# Antibody variants against a putative endonuclease

Our target is a putative endonuclease from the Terrabacteria group, or possibly one domain of it. The site is mostly helical, with strand and loop residues at its edges.

Target sequence: MAEKFYFYVLHCADNTLYAGYTVDLEKRFLAHSNGQGAKYTRIKTRQPLQLIYSESYPTKSLAMQREYQFKQLTRSEKENFLATKNVYFNDNKIKKR

Our binder is an antibody Fv, with its heavy chain (HC) and light chain (LC) each numbered sequentially.

Starting design: VH: QVQLVQSGAEVKKPGASVKVSCKAFGYTFTKYLIHWVRQAPGQGLEWVGWIVPKNDKTNYAQKFQGRVTMTRDTSISTAYMELSRLRSDDTAVYYCARQHGYQSAYGIWGQGTMVTVSS VL: DIQMTQSPSSVSASVGDRVTIACRASESVLLNLNWYQQRPGKAPQLLIYAADKLFSGVPSRFSGSGSGTDFTLTINSLQPEDFATYYCQQTTRAPYTFGGGTKLEIK

Computed backbone of the complex, before any changes:
């Protein structure tokens, strides 16, 4: 069965991370990129954005729990989590793997 | 064909160090994380840490922080785990395992290395 | 650290039986739950990852279910080679803790 709910992580131009959930990754990323997303990502020094990671879940509740748990992590812990997913972004070359 | 082959059993005294090797065969070593897991005799499994062979990034369980060092030599497709200031309760079989894709699940395991710490 | 509690600690069953093994996490691990089989004297082998995904080469009589804190491994039509100890493991955050194990004895 196809999973319908996504947890995702954006890398911002100021080297900060934004996490969220959505039912449509492409639409949500476009909204963020056009300044129609969260207040956090509307800040001009945070643009442009990169979608660096996503996971799918069968329920909204699971995706929201993943988002909440990720947001509680320190930056180092977030980087460790992303490393287990082969996502490296402190060096832009790594993100293109 | 894909396999991880570990170094042989070790007997150590308390206070010594041990370095266990894990040589990879049949796949591109730098594409997959290597995890280390130990098992004391008659006990369950305990996660020790992981290493990213591509760039040497590591993450250790807090109880081993300061005593464990994980390294690799990509020229011979080999990962290492060194545990220092050994105690009798470090007696265990030490396994290396390859992460399955992007999940932190272990589809390929080494055969294990018995490390015995006794006075 | 996330504590993983398995039950029962041991179970005896006959060839052909359906066996269930439970694993409970002290906090939600979402779907980040793996199951391993360990035969005596051997390394563990992956059975199930991501709560319910069957690893390649594992017989279809094995299945996993659950999410959040409560998970189950089910073995349908138990075979003689299923004599082993079974471990769950969470991987939602380090340290990636294992359950205490369930020893399955065939009688």
């Amino acid at each position: 069965m196809a999973e319908k709910f996504y947890f995702y992580v954006l890398h911002c131009a100021d080297n900060t991370l934004y996490a969220g959930y959505t039912v449509d990754l492409e639409k949500r990323f476009l909204a963020h990129s056009n300044g129609q997303g969260a207040k956090y990502t509307r800040i001009k020094t945070r643009q442009p954005l990169q979608l660096i990671y996503s996971e799918s879940y069968p329920t909204k509740s699971l995706a929201m729990q993943r988002e909440y748990q990720f947001k509680q992590l320190t930056r180092s812990e977030k980087e460790n989590f992303l490393a287990t997913k082969n996502v490296y972004f402190n060096d832009n070359k790594i993100k293109k793997r | 064909q894909v396999q991880l082959v570990q170094s042989g059993a070790e007997v150590k005294k308390p206070g010594a160090s041990v370095k266990v090797s894990c040589k990879a065969f049949g796949y591109t070593f730098t594409k997959y994380l290597i995890h280390w897991v130990r098992q004391a005799p008659g006990q369950g499994l305990e996660w020790v840490g992981w290493i990213v062979p591509k760039n040497d990034k590591t993450n250790y369980a807090q109880k081993f922080q300061g005593r464990v060092t994980m390294t690799r030599d990509t020229s011979i497709s080999t990962a290492y785990m060194e545990l220092s200031r050994l105690r009798s309760d470090d007696t265990a079989v030490y396994y290396c395992a390859r992460q399955h894709g992007y999940q932190s699940a272990y589809g390929i395991w080494g055969q294990g290395t018995m490390v015995t710490v006794s006075s | 650290d996330i504590q993983m509690t398995q039950s029962p600690s041991s179970v005896s069953a006959s060839v052909g039986d359906r066996v269930t093994i439970a694993c409970r996490a002290s906090e939600s691990v979402l779907l980040n739950l793996n199951w391993y089989q360990q035969r005596p004297g051997k390394a563990p082998q992956l059975l199930i990852y991501a709560a319910d995904k069957l690893f390649s080469g594992v017989p279809s009589r094995f299945s996993g279910s659950g999410s959040g804190t409560d998970f189950t491994l089910t073995i349908n039509s138990l075979q003689p080679e299923d004599f082993a100890t079974y471990y769950c493991q969470q991987t939602t955050r380090a340290p990636y803790t294992f359950g205490g194990g369930t020893k399955l004895e065939i009688k």

At the outset, the LC loops meet the target between Pro58 and Gln69, and the HC loops meet it between Asn80 and Asn86. Every structure and every effect on binding here is computed, not measured. At each step we compare a variant with the best design so far, the reference.

Step 1. We begin with LC Leu30Arg. This CDR-L1 leucine nestles among target Leu62, Gln65, Arg66 and Gln69. The edit is predicted to render the binder far less potent, and no reliable binding pose emerges. The spot probably suits a compact, nonpolar side chain, whereas arginine is long and brings positive charge close to target Arg66.

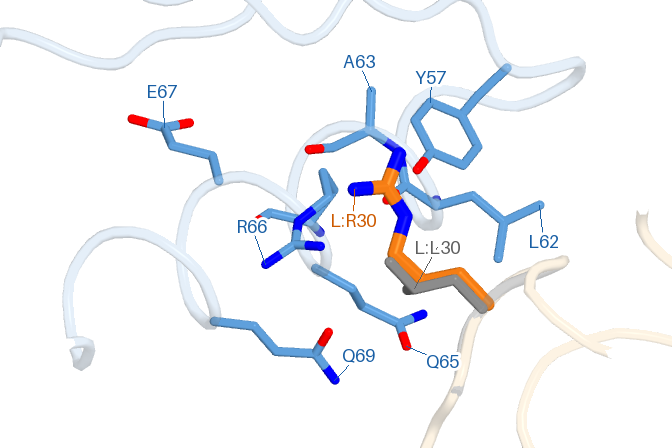
LC Leu30Arg is laid onto the reference pose, with the old side chain gray, the new one orange, and target residues, including Leu62, Gln65, Arg66 and Gln69, blue. In every panel, a dashed line is a polar contact in that particular model; the text goes by what most predictions agree on, which may be fewer bonds.

Step 2. Next comes HC Lys57Tyr + LC Leu31Ile. The CDR-H2 lysine hydrogen-bonds to target Asn80 and lies against it and Ala83, while the CDR-L1 leucine touches target Pro58 and Leu62. The binder with both edits is predicted to underperform the reference by a wide margin. Its placement is uncertain, and we cannot divide the blame between the two.

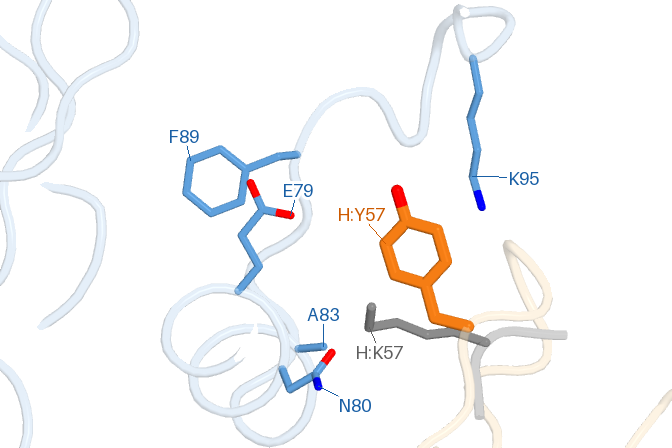
HC Lys57Tyr is shown with target residues including Glu79, Asn80 and Ala83.

Step 3. Now consider LC Ser28Phe + LC Tyr96Val. The CDR-L1 serine hydrogen-bonds to target Gln65 and, through its backbone, to Gln69; the CDR-L3 tyrosine grazes target Thr84. Modelled with the target, this variant seems a much weaker binder, with no dependable pose. Phenylalanine lacks serine's hydroxyl and valine could leave a cavity, but neither effect is isolated.

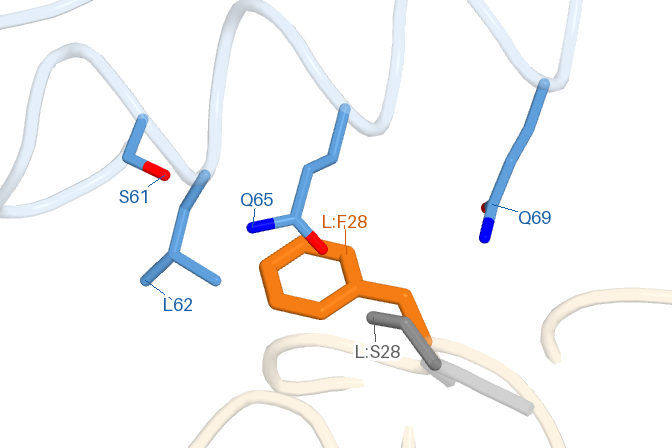
LC Ser28Phe is overlaid on the reference pose beside target Ser61, Leu62, Gln65 and Gln69.

Step 4. HC Thr58Tyr changes a CDR-H2 threonine that only brushes target Asn80. The edit renders the binder far less potent in the prediction, which settles on no convincing complex. So slight an original contact does not explain so large a loss.

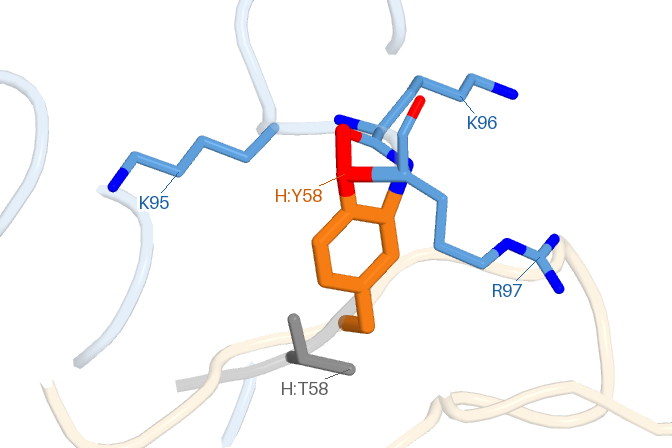
HC Thr58Tyr appears with target Lys95, Lys96 and Arg97.

Step 5. We move to CDR-H1 for HC Leu33Asp, where the leucine rests against target Thr84. The binder with this edit is expected to fall far short of the reference, and it cannot be placed with confidence. Aspartate likely gives up a nonpolar contact while putting a charge where water has poor access.

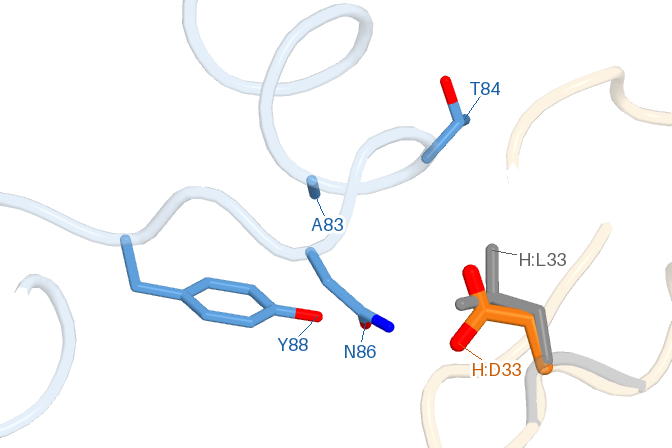
HC Leu33Asp is superimposed on the reference pose near target Ala83, Thr84, Asn86 and Tyr88.

Step 6. LC Leu31Lys alters the leucine that leans on target Pro58 and Leu62, this time alone. The modelled variant appears to bind much more weakly, with no trustworthy pose. Both target residues are nonpolar, so a charged side chain is plausibly a poor partner. Our reference is still the starting design.

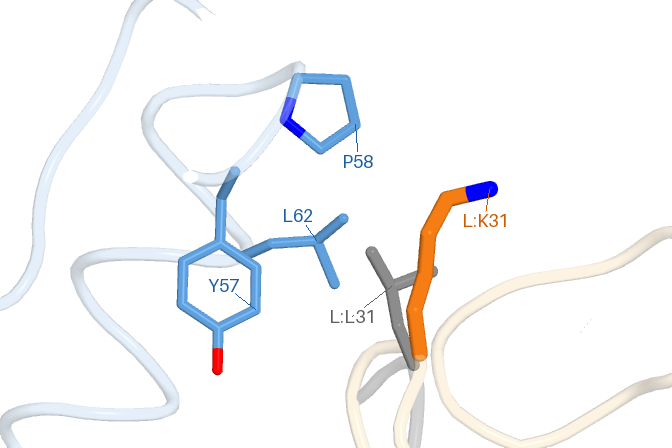
LC Leu31Lys is laid onto the reference pose beside target Tyr57, Pro58 and Leu62.

Step 7. Here we have HC Asp56Ala + HC Ser104Val. The CDR-H2 aspartate has no lasting target contact, and the CDR-H3 serine just reaches target Thr84. Together, the edits are predicted to render the binder more potent, and both enter the reference. HC Val104 now sits against target Thr84, HC Ala56 remains out of steady contact, and HC Asn59 gains a hydrogen bond to target Asn80. Valine's nonpolar surface may suit the threonine methyl group, but the credit belongs to the pair.

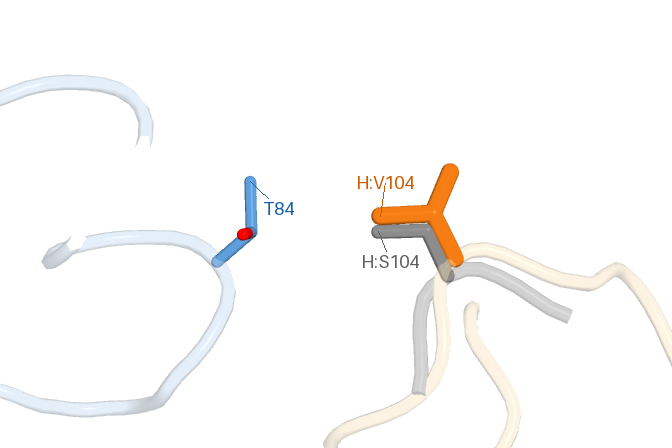
HC Ser104Val is shown beside target Thr84.

Step 8. HC Gly107Asp changes a CDR-H3 glycine that makes no consistent contact with the target. The binder with this edit roughly matches the reference in predicted binding, so we keep glycine. Aspartate also stays off the target, which probably explains why its charge is tolerated.

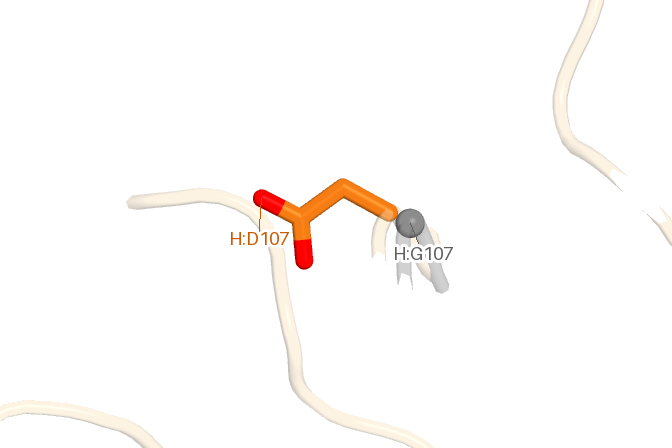
HC Gly107Asp is shown with no target residue close enough to draw.

Step 9. With LC Leu30Tyr, we return to the leucine among target Leu62, Gln65, Arg66 and Gln69. Modelled in complex, the variant looks far weaker and has no well-defined pose. Tyrosine is uncharged, so charge repulsion cannot be the whole story at this position; size and shape likely matter too.

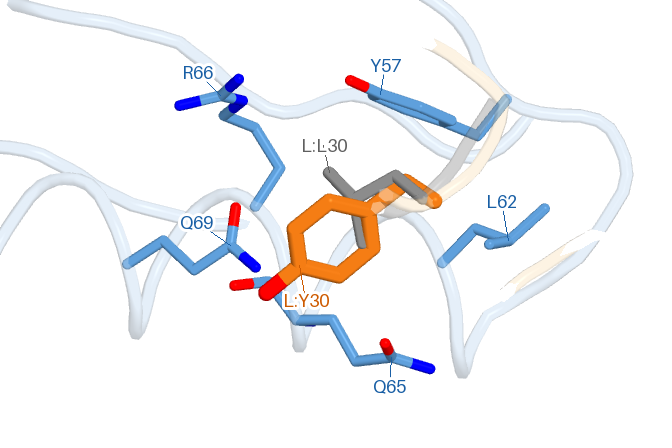
LC Leu30Tyr is overlaid on the reference pose among target Tyr57, Leu62, Gln65, Arg66 and Gln69.

Step 10. LC Leu30Asp replaces that same leucine, a neighbor of target Arg66, with a short acid. The edit is computed to render the binder far less potent, again without a credible pose. Opposite charge is apparently no substitute for packing. Arginine, tyrosine and aspartate together suggest a preference for leucine's aliphatic shape.

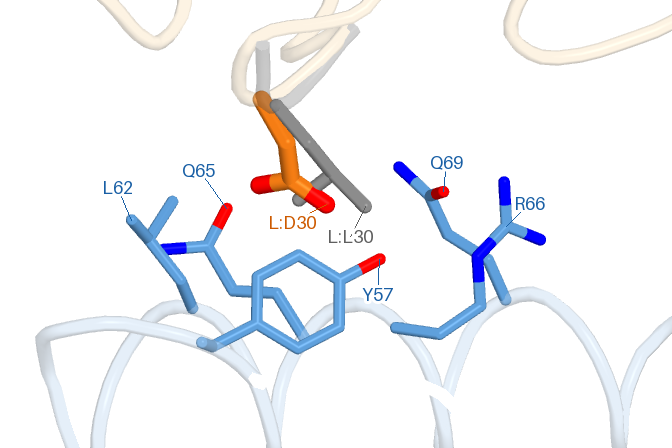
LC Leu30Asp is placed on the reference pose with target Tyr57, Leu62, Gln65, Arg66 and Gln69.

Step 11. In CDR-H3 we try HC Tyr102Thr. The tyrosine lies against target Lys85 and Asn86, and its backbone hydrogen-bonds to Lys85. The binder with this edit is predicted to outbind the reference and takes its place. Threonine keeps both interactions with target Lys85 but gives up Asn86. The contacts alone do not explain the gain; perhaps a small, branched side chain suits the loop better.

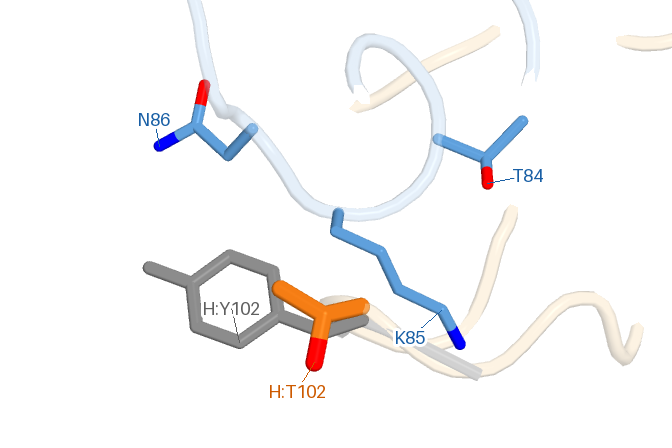
HC Tyr102Thr appears with target Thr84, Lys85 and Asn86.

Step 12. HC Lys54Arg swaps one basic residue for another in CDR-H2, where the lysine has no stable hold on the target. The modelled variant seems about the same as a binder, so lysine stays. Arginine only skims target Tyr88 and Asp91, presumably too lightly to matter.

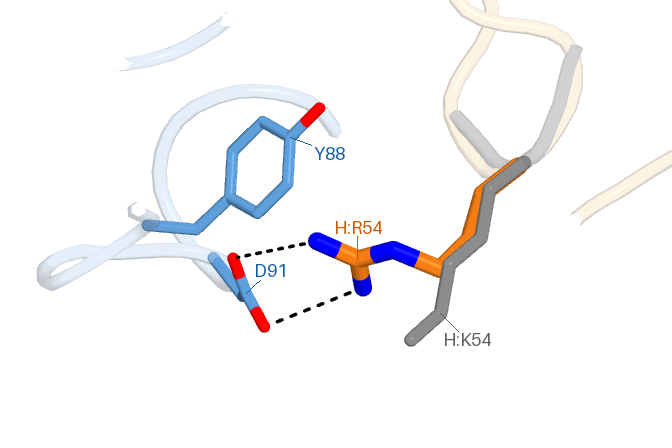
HC Lys54Arg is shown near target Tyr88 and Asp91.

Step 13. HC Trp50Ser changes the CDR-H2 tryptophan that spans target Asn80, Ala83 and Thr84. The edit is predicted to render the binder much less potent. Serine makes no steady contact, the pose shifts, HC Lys57 leaves target Ala83, and LC Leu31 leaves target Leu62. We can infer that the broad ring helps seat both chains.

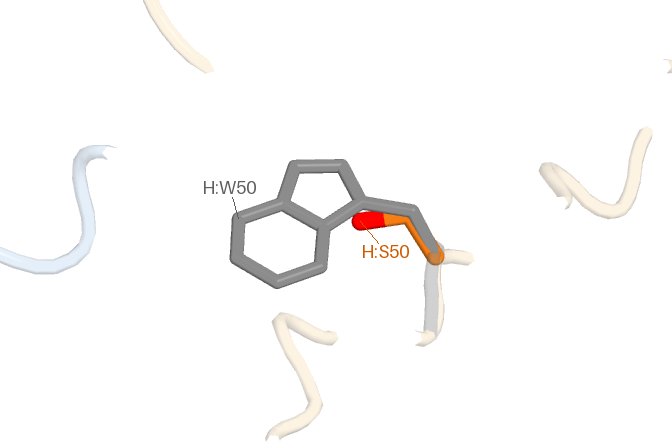
HC Trp50Ser is shown with the earlier binder laid onto the new pose and no target residue close enough to draw.

Step 14. LC Asn32Asp changes a CDR-L1 asparagine that lightly touches target Arg66. The binder with this edit outbinds the reference in the prediction, and we carry it forward. Aspartate forms a salt bridge with that arginine, LC Thr92 gains a hydrogen bond to it, and LC Leu31 now meets target Tyr57. The likely advantage is a complementary charge with almost no change in shape.

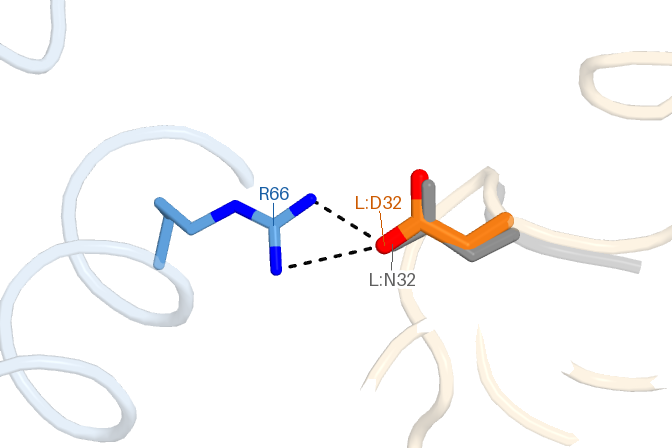
LC Asn32Asp is shown beside target Arg66.

Step 15. HC Trp50Thr revisits the ring covering target Asn80, Ala83 and Thr84. Modelled with the target, this variant seems a weaker binder. Threonine holds no lasting contact. HC Lys57 trades target Ala83 for packing and a salt bridge with Glu79, while LC Leu30 loses target Gln69. As with serine, a small side chain apparently cannot replace the ring's surface.

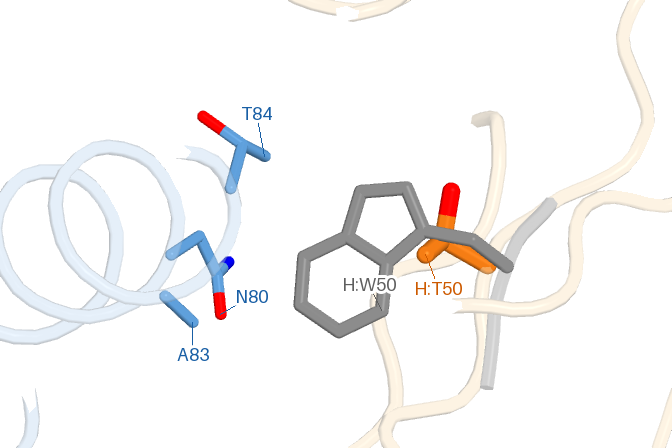
HC Trp50Thr appears with target Asn80, Ala83 and Thr84.

Step 16. HC Lys57Arg replaces the lysine that hydrogen-bonds to target Asn80 and rests on it and Ala83. The edit is expected to render the binder neither more nor less potent, so the reference stands. Arginine keeps the hydrogen bond, adds one to the backbone of target Ser76, and lies against Glu79 in a salt bridge. Those gains may merely offset the packing lost at target Asn80 and Ala83.

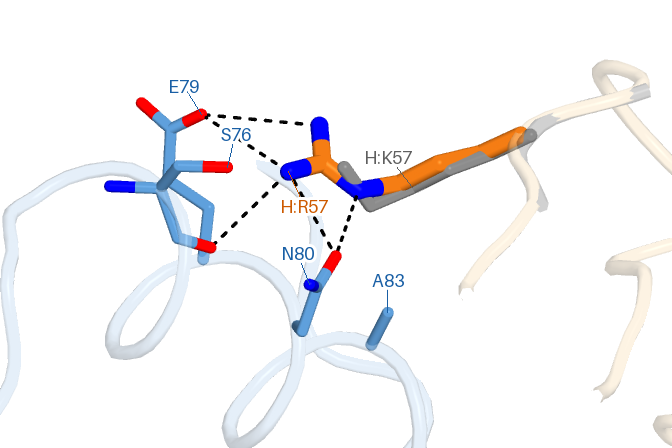
HC Lys57Arg is shown with target Ser76, Glu79, Asn80 and Ala83.

Step 17. HC Thr102Trp changes the CDR-H3 threonine, which in the current reference simply rests against target Lys85. The binder with this edit is predicted to underperform the reference. Tryptophan keeps that contact and makes a backbone hydrogen bond to the same lysine, so the contacts do not account for the loss. Threonine has now bettered both tyrosine and tryptophan, suggesting that aromatic bulk is a burden here.

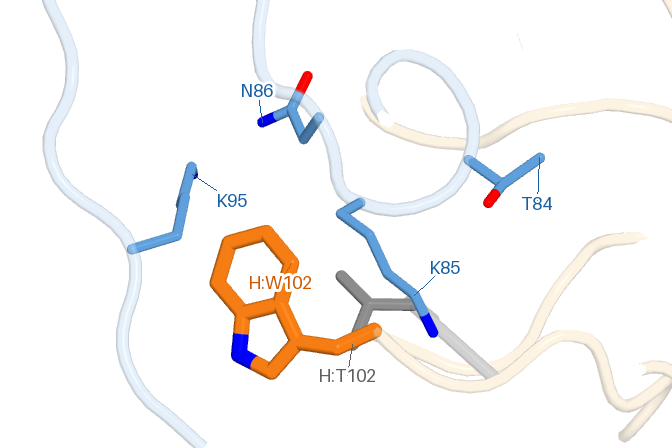
HC Thr102Trp appears with target Thr84, Lys85, Asn86 and Lys95.

The best design overall is therefore the reference from step 14, carrying HC Asp56Ala + HC Tyr102Thr + HC Ser104Val + LC Asn32Asp. It is predicted to bind far better than the start, and its interface is modelled with confidence.

Final design: VH: QVQLVQSGAEVKKPGASVKVSCKAFGYTFTKYLIHWVRQAPGQGLEWVGWIVPKNAKTNYAQKFQGRVTMTRDTSISTAYMELSRLRSDDTAVYYCARQHGTQVAYGIWGQGTMVTVSS VL: DIQMTQSPSSVSASVGDRVTIACRASESVLLDLNWYQQRPGKAPQLLIYAADKLFSGVPSRFSGSGSGTDFTLTINSLQPEDFATYYCQQTTRAPYTFGGGTKLEIK

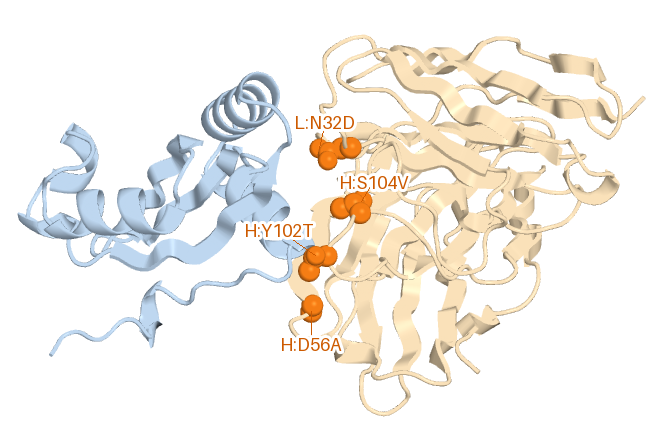
The whole final complex is shown with the target pale blue, the binder pale orange, and side chains that differ from the start as orange spheres.

So what does this target want from a binder? On the light chain, the predictions favor leucine at LC 30, fitted among target Tyr57, Leu62, Gln65, Arg66 and Gln69, and another at LC 31 against target Tyr57 and Leu62. They favor an aspartate to pair with target Arg66, placed at LC 32. Around these, LC Ser28 and LC Thr92 supply hydrogen bonds, though neither is tested alone.

On the heavy chain, the predictions favor a broad tryptophan at HC 50 across target Asn80, Ala83 and Thr84, with nonpolar HC Leu33 also against Thr84. HC Val104 joins them, although its benefit is seen only alongside HC Ala56. Compact threonine is preferred at HC 102, and lysine and arginine serve about equally at HC 57. HC Asn59 and HC Gln99 add hydrogen bonds to target Asn80 and the Thr84 backbone, respectively.

The predictions argue against putting charge in place of the leucines at LC 30, LC 31 and HC 33, against aromatic bulk at LC 30, HC 58 and HC 102, and against shrinking HC Trp50. They favor keeping the nonpolar contacts intact and adding complementary charge beside them.